The target was a CRISPR-associated protein.

Target sequence: MSTYEIKLVSDNILKISFAAPAQNDQIVKDVNNQLKQMIENGELLGGELLKVNGPASLPVAMVIAHHVGHLYQAIACFDPKLAKYVVSIAHGDKYSIGDLIS

Starting nanobody (VHH), numbered sequentially: QVQLQESGGGLVQAGGSLRLSCAASGILLRGFRVAWYRQTPGKQRERIAIIYLNGTAEYVDSVKGRFTISRDDAKNTMYLQMNSLIPEDTAVYYCNLGRREGGRVFRFWGRGTQVTVSS

Folding the sequences together gives this model.
Amino acid sequence: MSTYEIKLVSDNILKISFAAPAQNDQIVKDVNNQLKQMIENGELLGGELLKVNGPASLPVAMVIAHHVGHLYQAIACFDPKLAKYVVSIAHGDKYSIGDLIS
Amino acid sequence: QVQLQESGGGLVQAGGSLRLSCAASGILLRGFRVAWYRQTPGKQRERIAIIYLNGTAEYVDSVKGRFTISRDDAKNTMYLQMNSLIPEDTAVYYCNLGRREGGRVFRFWGRGTQVTVSS
């Protein structure tokens, strides 16, 4: 039973959530392994933008960024208070860090 | 040159079935993850079914249990079996190949086939 759920919906929305109870040291190992498998299997193919939606601790967010940060031209994380995605990583010209995306 | 050609689309009554085929030429399906997308006018193309490289298939909720994606690497063809069709399934259906190699993304699209489901 996994400690964290990671699901790619559409080609560009990564939905994430905590699952079975565990401490962050176990959770980040699980996240690391799941993301490696998703990349190897062609689930996380790369592209222009990845939207990330769901709760993450700082250690989990760092592991996610480590794996997906260079696969997409931009990464945007959902902010529930703004009800929008905030661009947090940007490599190309289309998006800038801090941009708000619906 | 790479070509993906869909076939098997058409007009069908609600409750009916269709089987879409996508034949590849100029490239081998082996080594790619394969997917079906659909698009209605004025909307973005939506991925509805996919087979990942490890052979696992996934479906969006709206087609789960009714549609089945499959591949036959020996025939260089992928398929979408569509059962219990409803008018909301009316769309242009596209096949898609994708893989990542050396930091590059390789994607190929078919030309699309129309599926129309009448009530």
């Amino acid at each position: 039973m996994s400690t964290y759920e990671i699901k790619l919906v559409s080609d560009n929305i990564l939905k994430i959530s905590f699952a079975a109870p565990a401490q962050n040291d176990q959770i980040v190992k699980d996240v690391n392994n799941q993301l490696k498998q998703m990349i190897e299997n062609g689930e996380l193919l790369g592209g222009e933008l990845l939207k990330v939606n769901g709760p993450a601790s700082l250690p989990v967010a760092m592991v996610i960024a480590h794996h997906v940060g260079h696969l997409y031209q931009a990464i945007a994380c959902f902010d529930p208070k703004l009800a929008k995605y905030v661009v947090s990583i940007a490599h190309g010209d289309k998006y800038s860090i801090g941009d708000l995306i619906s | 040159q790479v070509q993906l050609q869909e076939s098997g689309g058409g007009l069908v009554q609600a409750g009916g079935s269709l089987r879409l085929s996508c034949a590849a030429s100029g490239i081998l399906l082996r080594g790619f993850r394969v997917a079906w997308y659909r698009q209605t006018p004025g909307k973005q193309r939506e991925r509805i079914a996919i087979i990942y490289l490890n052979g696992t298939a996934e479906y969006v909720d709206s087609v789960k249990g009714r549609f089945t994606i499959s591949r036959d690497d020996a025939k260089n063809t992928m398929y979408l079996q569509m059962n219990s069709l409803i008018p909301e399934d009316t769309a242009v259906y596209y096949c898609n190949l994708g893989r990542r190699e050396g930091g590059r993304v390789f994607r190929f699209w078919g030309r699309g086939t129309q599926v129309t489901v009448s009530s």

The structures and binding effects described here, however plausible, were computed and not measured.

The first design was Arg33Phe+Leu53Phe. Arg33, in the binder's CDR1, had rested against the target's Gly42, while Leu53 in CDR2 had lain against the target's helical Asn41 and shared a backbone hydrogen bond with it. Following these swaps, the complex showed greatly impaired predicted binding. No reliable pose emerged, so it could only be inferred that the rings were too bulky or that the arginine was missed.

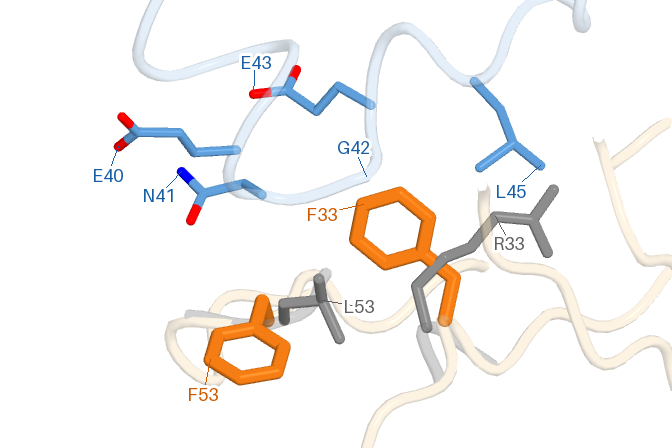
Arg33Phe+Leu53Phe overlaid on the earlier pose near target Asn41 and Gly42, with old side chains gray, new ones orange and target residues blue. Throughout, dashed lines are the polar contacts of just the one model drawn; the discussion ignores those that don't recur across predictions.

Gly31Pro+Glu58Gln changed a CDR1 glycine with no steady contact and a CDR2 glutamate close to the like-charged target Glu43. In simulations, this variant was predicted to bind about as favorably as the incumbent, still the starting nanobody, and was not kept. Pro31 made no lasting contact, and Gln58 only grazed target Lys7, Leu8 and Glu43. Removing the like charge brought no visible benefit in this pairing.

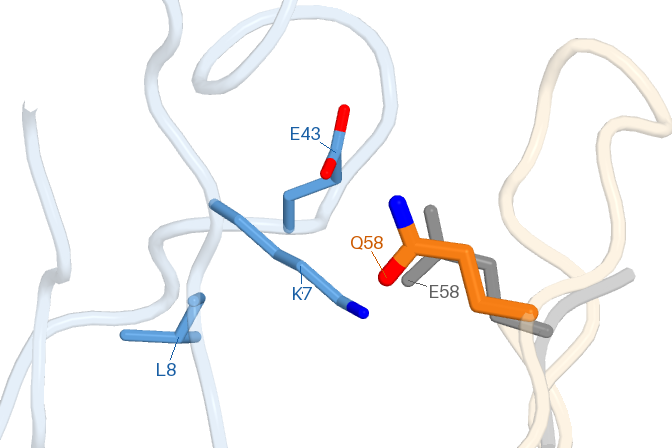
Glu58Gln beside target Lys7, Leu8 and Glu43.

Arg33His+Leu53Tyr+Asn54Ser replaced the arginine on target Gly42 and two CDR2 residues on target Asn41. According to the model, the swaps likely diminished binding sharply. The variant could not be placed with confidence, and no single swap could be blamed.

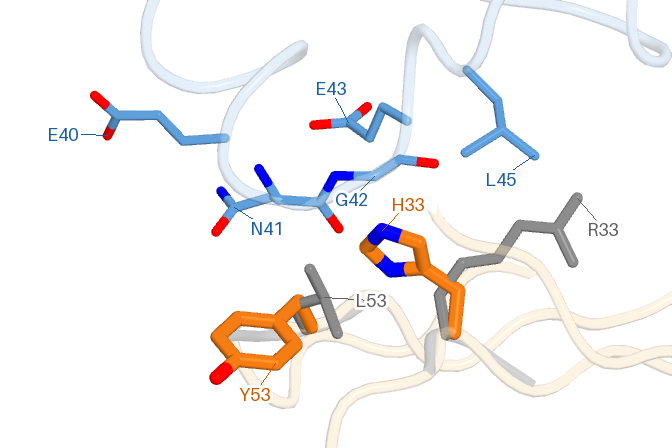
Arg33His+Leu53Tyr overlaid on the earlier pose near target Asn41 and Gly42.

In Asn54Arg+Glu58Asp+Gly98Ala, the asparagine had touched target Asn41, the glutamate had faced target Glu43, and the CDR3 glycine had brushed target Leu45. Following the swaps, predicted binding was essentially unchanged, and the incumbent stayed. Arg54 formed a salt bridge with target Glu40 and hydrogen bonds to Gln37 and Asn41, Asp58 paired with target Lys7, and Ala98 still brushed Leu45. The added polar contacts perhaps only repaid the cost of shedding water.

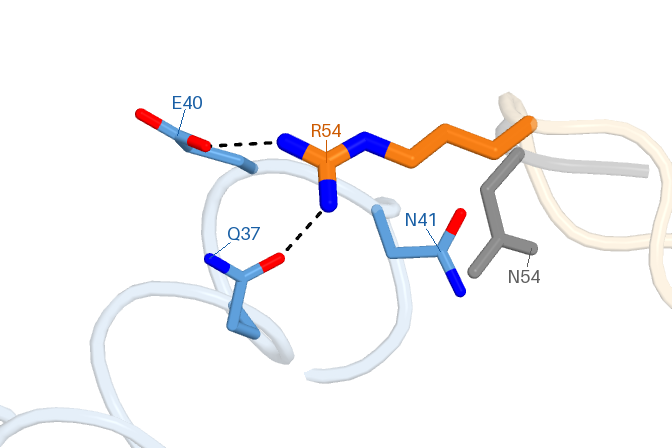
Asn54Arg beside target Gln37, Glu40 and Asn41.

Gly98Asn+Arg100Tyr altered CDR3, where Gly98 had skimmed target Leu45. Arg100 had hydrogen-bonded to that leucine's backbone and leaned on target Leu45 and Leu71. The variant was computed to bind far less favorably than the incumbent. It had no dependable pose, leaving crowding at position 98 as one possible cause.

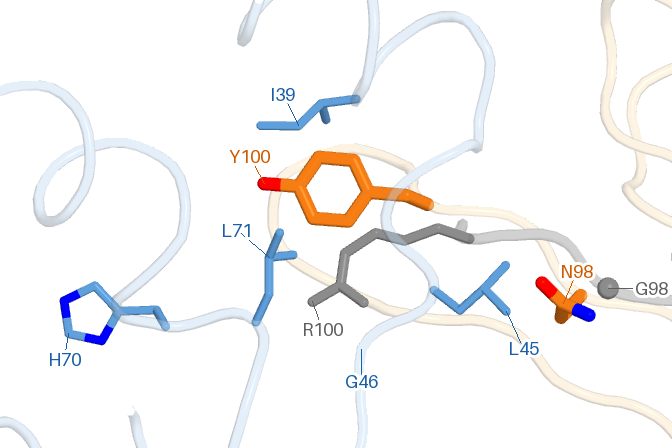
Gly98Asn+Arg100Tyr near target Ile39, Leu45 and Leu71.

Next came Leu29Ile+Tyr52Leu+Leu53Ile. Leu29 in CDR1 had made no steady contact, Tyr52 in CDR2 had rested on target Glu43, and Leu53 had held target Asn41. From what the model said, these swaps likely enhanced binding, and the design became the incumbent. Leu52 touched both Asn41 and Glu43, Ile53 kept the backbone hydrogen bond, and Ile29 stayed off the interface. The binder's Arg33 also gained a hydrogen bond to the backbone of target Gly42. Compact aliphatic side chains may have let this region settle more snugly against the end of the target helix.

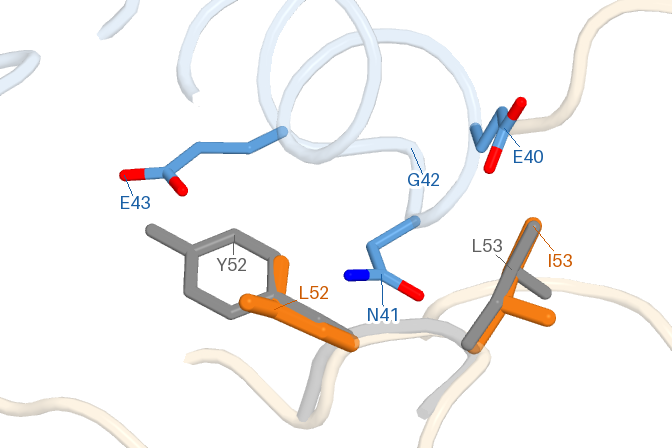
Tyr52Leu+Leu53Ile beside target Asn41, Gly42 and Glu43.

Arg33Glu+Leu52Phe+Arg107His replaced the arginine bonded to target Gly42, the leucine on target Asn41 and Glu43, and a CDR3 arginine salt-bridged to target Asp11. With these swaps, the modelled complex showed severely impaired binding. No trustworthy pose was found. Glutamate cannot donate arginine's hydrogen bond and might have been repelled by nearby target acids, but it was not tested alone.

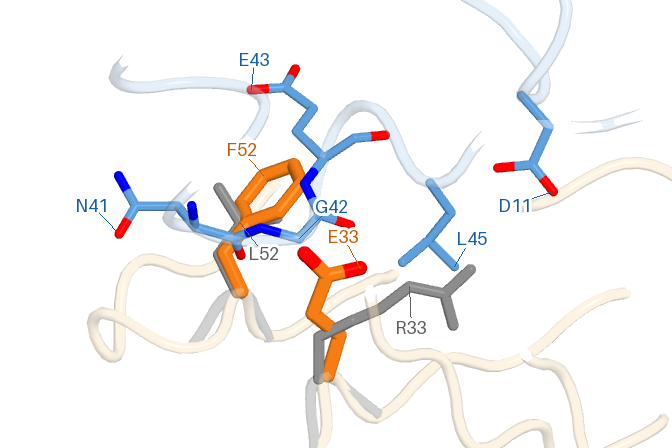
Arg33Glu+Leu52Phe overlaid on the earlier pose near target Asn41, Gly42 and Glu43.

Leu28Ser+Glu58Gln changed a CDR1 leucine with no steady contact and the glutamate next to target Glu43. In simulations, the variant was predicted to bind more favorably than the incumbent, which it replaced. Ser28 made no steady contact either, and Gln58 lightly touched Glu43. Relief of charge repulsion was a plausible reason. However, the same swap had brought no gain alongside Gly31Pro, so its partner or the reshaped CDR2 may have mattered.

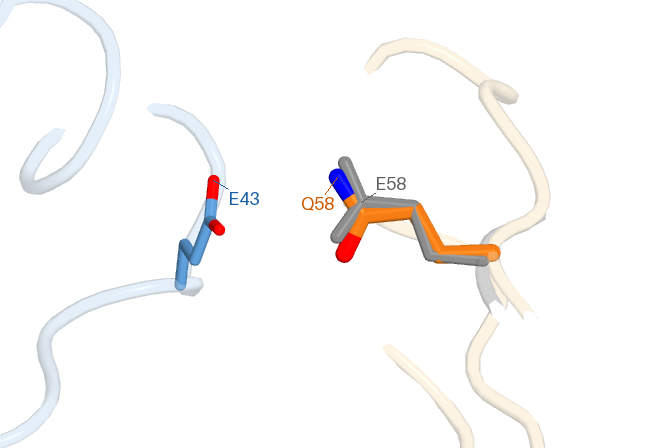
Glu58Gln beside target Glu43.

Before Arg33Phe+Leu52Phe+Arg107His, Arg33 had engaged target Gly42 and Leu45, and Leu52 had touched target Asn41 and Glu43. Arg107 by then lay on target Leu45 and bonded to the backbone of Gly46. The model indicated that the swaps likely weakened binding greatly. It offered no convincing pose, as with the earlier designs lacking Arg33, which suggested that this arginine helped anchor the binder.

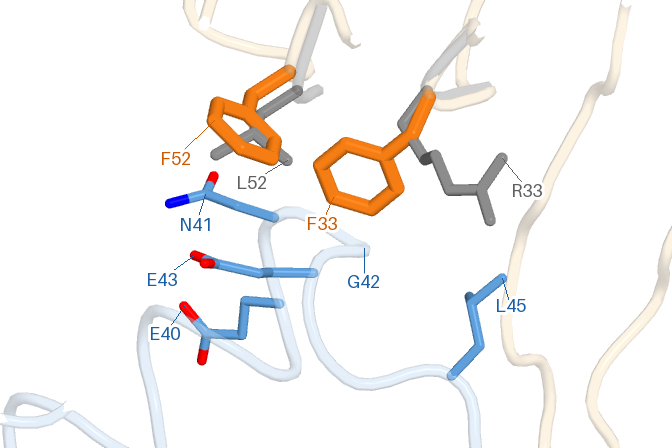
Arg33Phe+Leu52Phe overlaid on the earlier pose near target Asn41, Gly42, Glu43 and Leu45.

Leu52Tyr+Ile53Leu restored the starting residues at two positions touching target Asn41, the first of which also met Glu43. Following this reversal, predicted binding was much poorer. Tyr52 hydrogen-bonded to Glu43 but left Asn41, and Leu53 kept its backbone bond. The binder's Arg107 traded target Leu45 for a salt bridge with Asp11, while Arg33 lost its hydrogen bond to target Gly42. The Leu52 and Ile53 pair therefore mattered, possibly by positioning Arg33.

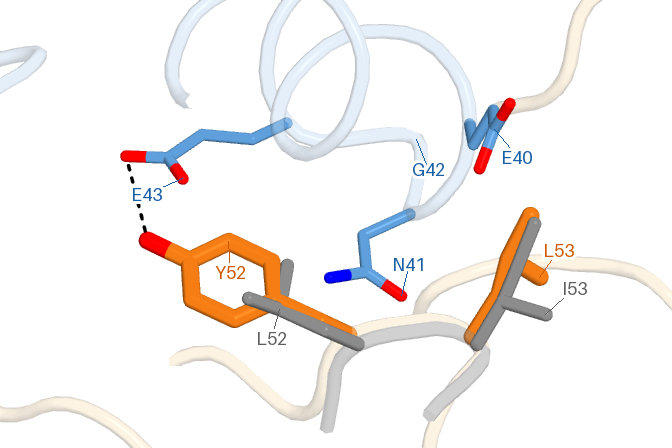
Leu52Tyr+Ile53Leu beside target Asn41, Gly42 and Glu43.

Leu52Phe+Gly98Ser+Arg100Leu changed the leucine on target Asn41 and Glu43, the glycine near target Leu45, and the arginine on target Leu45 and Leu71. As modelled, the variant bound far less favorably than the incumbent. Without a reliable pose the cause stayed open, though a ring at position 52 again accompanied a loss.

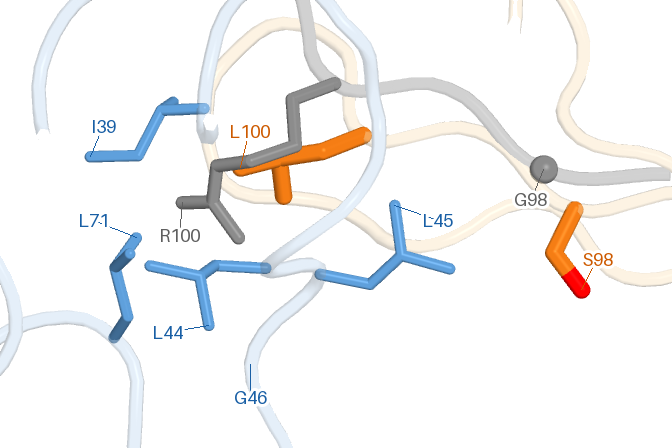
Gly98Ser+Arg100Leu near target Ile39, Leu45 and Leu71.

In Gly98Trp+Arg107Lys, the glycine had scarcely reached target Leu45, and the arginine had contacted target Leu45 and Gly46. By the model's account, the swaps likely diminished binding severely. No clear pose resulted. Tryptophan may have been too large for a site where alanine had been tolerated.

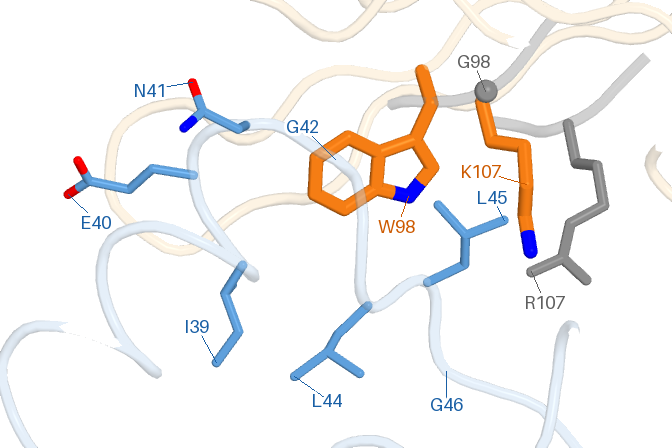
Gly98Trp+Arg107Lys near target Leu44, Leu45 and Gly46.

Ile53Tyr+Asn54Tyr replaced neighbors that both rested on target Asn41, with Ile53 supplying the backbone hydrogen bond. After these swaps, the complex showed far weaker computed binding. Its arrangement was uncertain, but adjacent rings could have kept the two backbones apart.

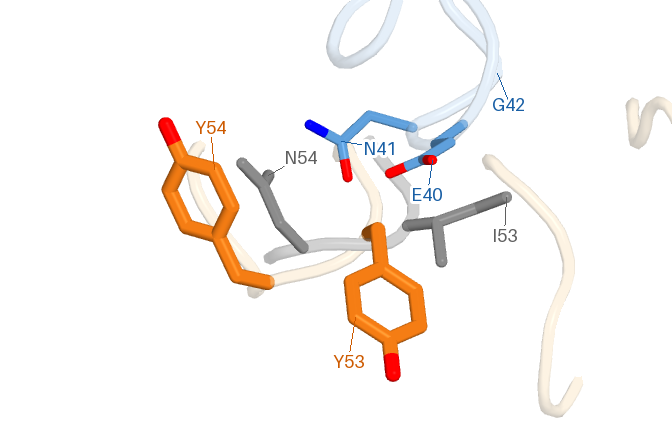
Ile53Tyr+Asn54Tyr overlaid on the earlier pose near target Glu40, Asn41 and Gly42.

Asn54Gly+Val105His changed the asparagine on target Asn41 and a CDR3 valine on target Leu45. From the simulations, the variant was expected to bind much less favorably than the incumbent. Gly54 lost steady contact, while His105 lay against target Leu45 and Gly46. A looser CDR2, a polar ring against leucine, or both could have been responsible.

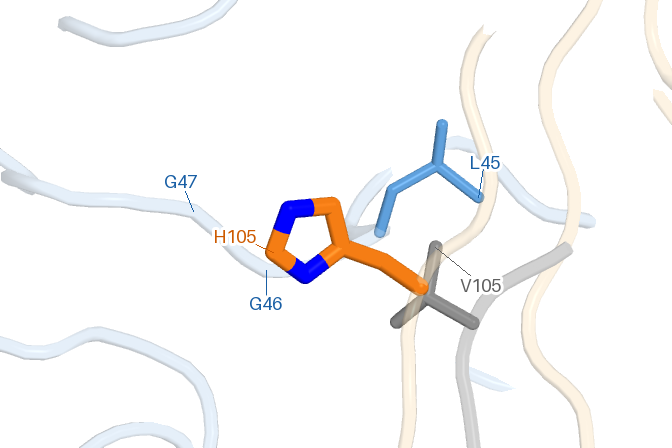
Val105His beside target Leu45, Gly46 and Gly47.

Arg99Leu+Arg100Ile+Arg107Tyr replaced three CDR3 arginines around target Leu45. Arg99 had only grazed it, Arg100 had bonded to its backbone and reached target Leu71, and Arg107 had bonded to target Gly46. The model suggested that the swaps likely diminished binding. Ile100 and Tyr107 rested on Leu45 and Leu99 grazed it, but the hydrogen bonds and the Leu71 contact were gone. Isoleucine was perhaps too short to compensate.

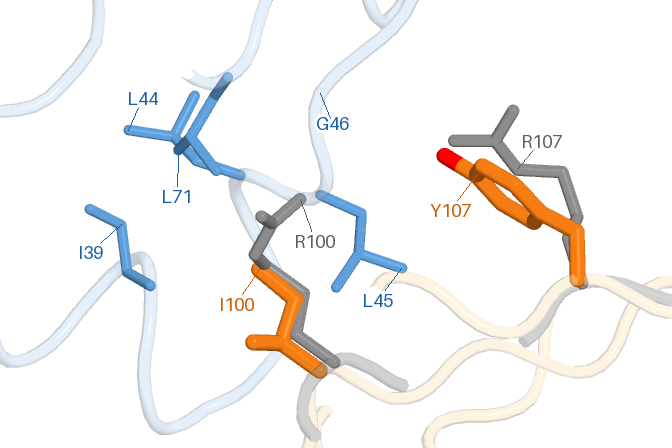
Arg100Ile+Arg107Tyr near target Leu45, Gly46 and Leu71.

Ala57Ile+Arg100Phe+Arg107Ile changed a CDR2 alanine with no steady contact, the arginine on target Leu45 and Leu71, and the arginine on target Leu45 and Gly46. Following these swaps, the complex showed improved predicted binding, and the design became the incumbent. Phe100 lay against the target's helical Ile39 and Leu71, Ile107 just brushed Leu45, and Ile57 made no steady contact. Covering that hydrophobic patch with a ring plausibly outweighed the lost hydrogen bonds, although the three swaps were not separated.

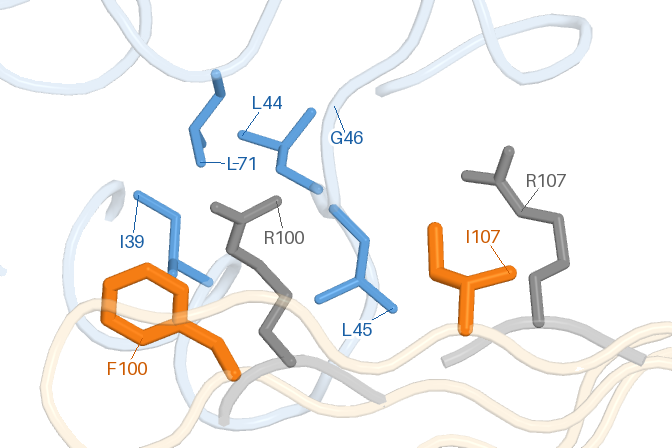
Arg100Phe+Arg107Ile near target Ile39, Leu45 and Leu71.

Leu52Met+Phe100Ser replaced the leucine on target Glu43 and the ring on target Ile39 and Leu71. In simulations, the variant was predicted to bind far less favorably than the incumbent. Met52 still touched Glu43, but Ser100 reached only Ile39. The binder's Gln58 lost a hydrogen bond it had acquired to Glu43, while Asn54 gained a backbone hydrogen bond to target Asn41. Lost hydrophobic cover seemed the likeliest cause, though methionine may have contributed.

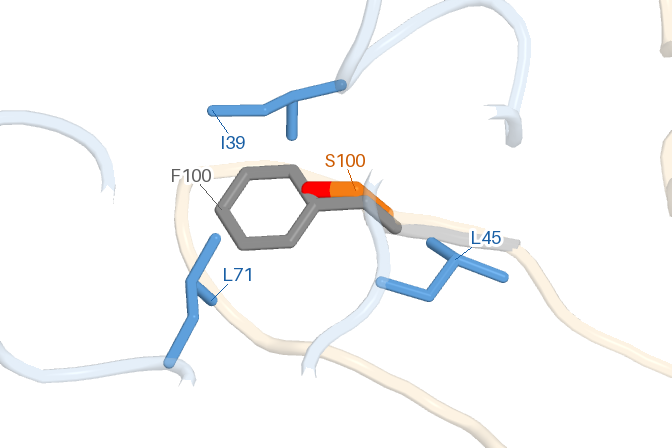
Phe100Ser beside target Ile39, Leu45 and Leu71.

The best design overall carried Leu28Ser+Leu29Ile+Tyr52Leu+Leu53Ile+Ala57Ile+Glu58Gln+Arg100Phe+Arg107Ile. It was predicted to bind far better than the starting nanobody, with moderate confidence in its modelled interface.

Final sequence: QVQLQESGGGLVQAGGSLRLSCAASGISIRGFRVAWYRQTPGKQRERIAIILINGTIQYVDSVKGRFTISRDDAKNTMYLQMNSLIPEDTAVYYCNLGRFEGGRVFIFWGRGTQVTVSS

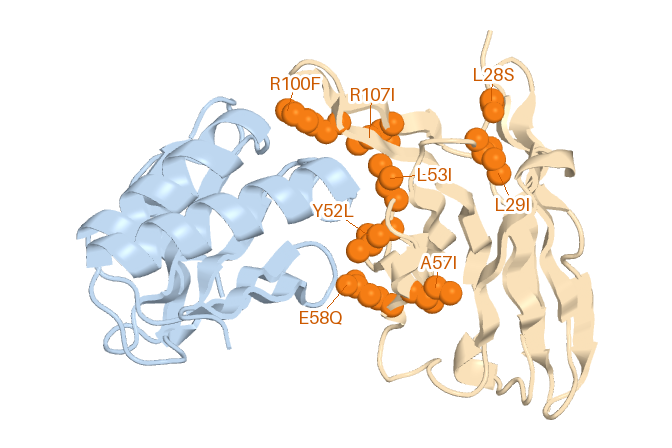
The whole final complex, with the target pale blue, the binder pale orange and side chains that differ from the start as orange spheres.

The predictions favored a binder fitted closely to the target's stretch from Asn41 to Leu45. On the binder, that meant Arg33 donating a hydrogen bond to the Gly42 backbone, aliphatic Leu52 and Ile53 against Glu43 and Asn41, Asn54 beside Asn41, and perhaps a neutral Gln58 facing Glu43. In CDR3 they favored a hydrophobic ring at position 100 over target Ile39 and Leu71, with valine at 105 on target Leu45. Framework Tyr37 and Arg47, never swapped, held target Asp11 through a hydrogen bond and a salt bridge, whereas extra salt bridges elsewhere came with no gain. Although the evidence came from combined swaps, the predictions argued against replacing Arg33, placing rings at 52 or 53, exceeding alanine's size at 98, or using a short side chain at 100.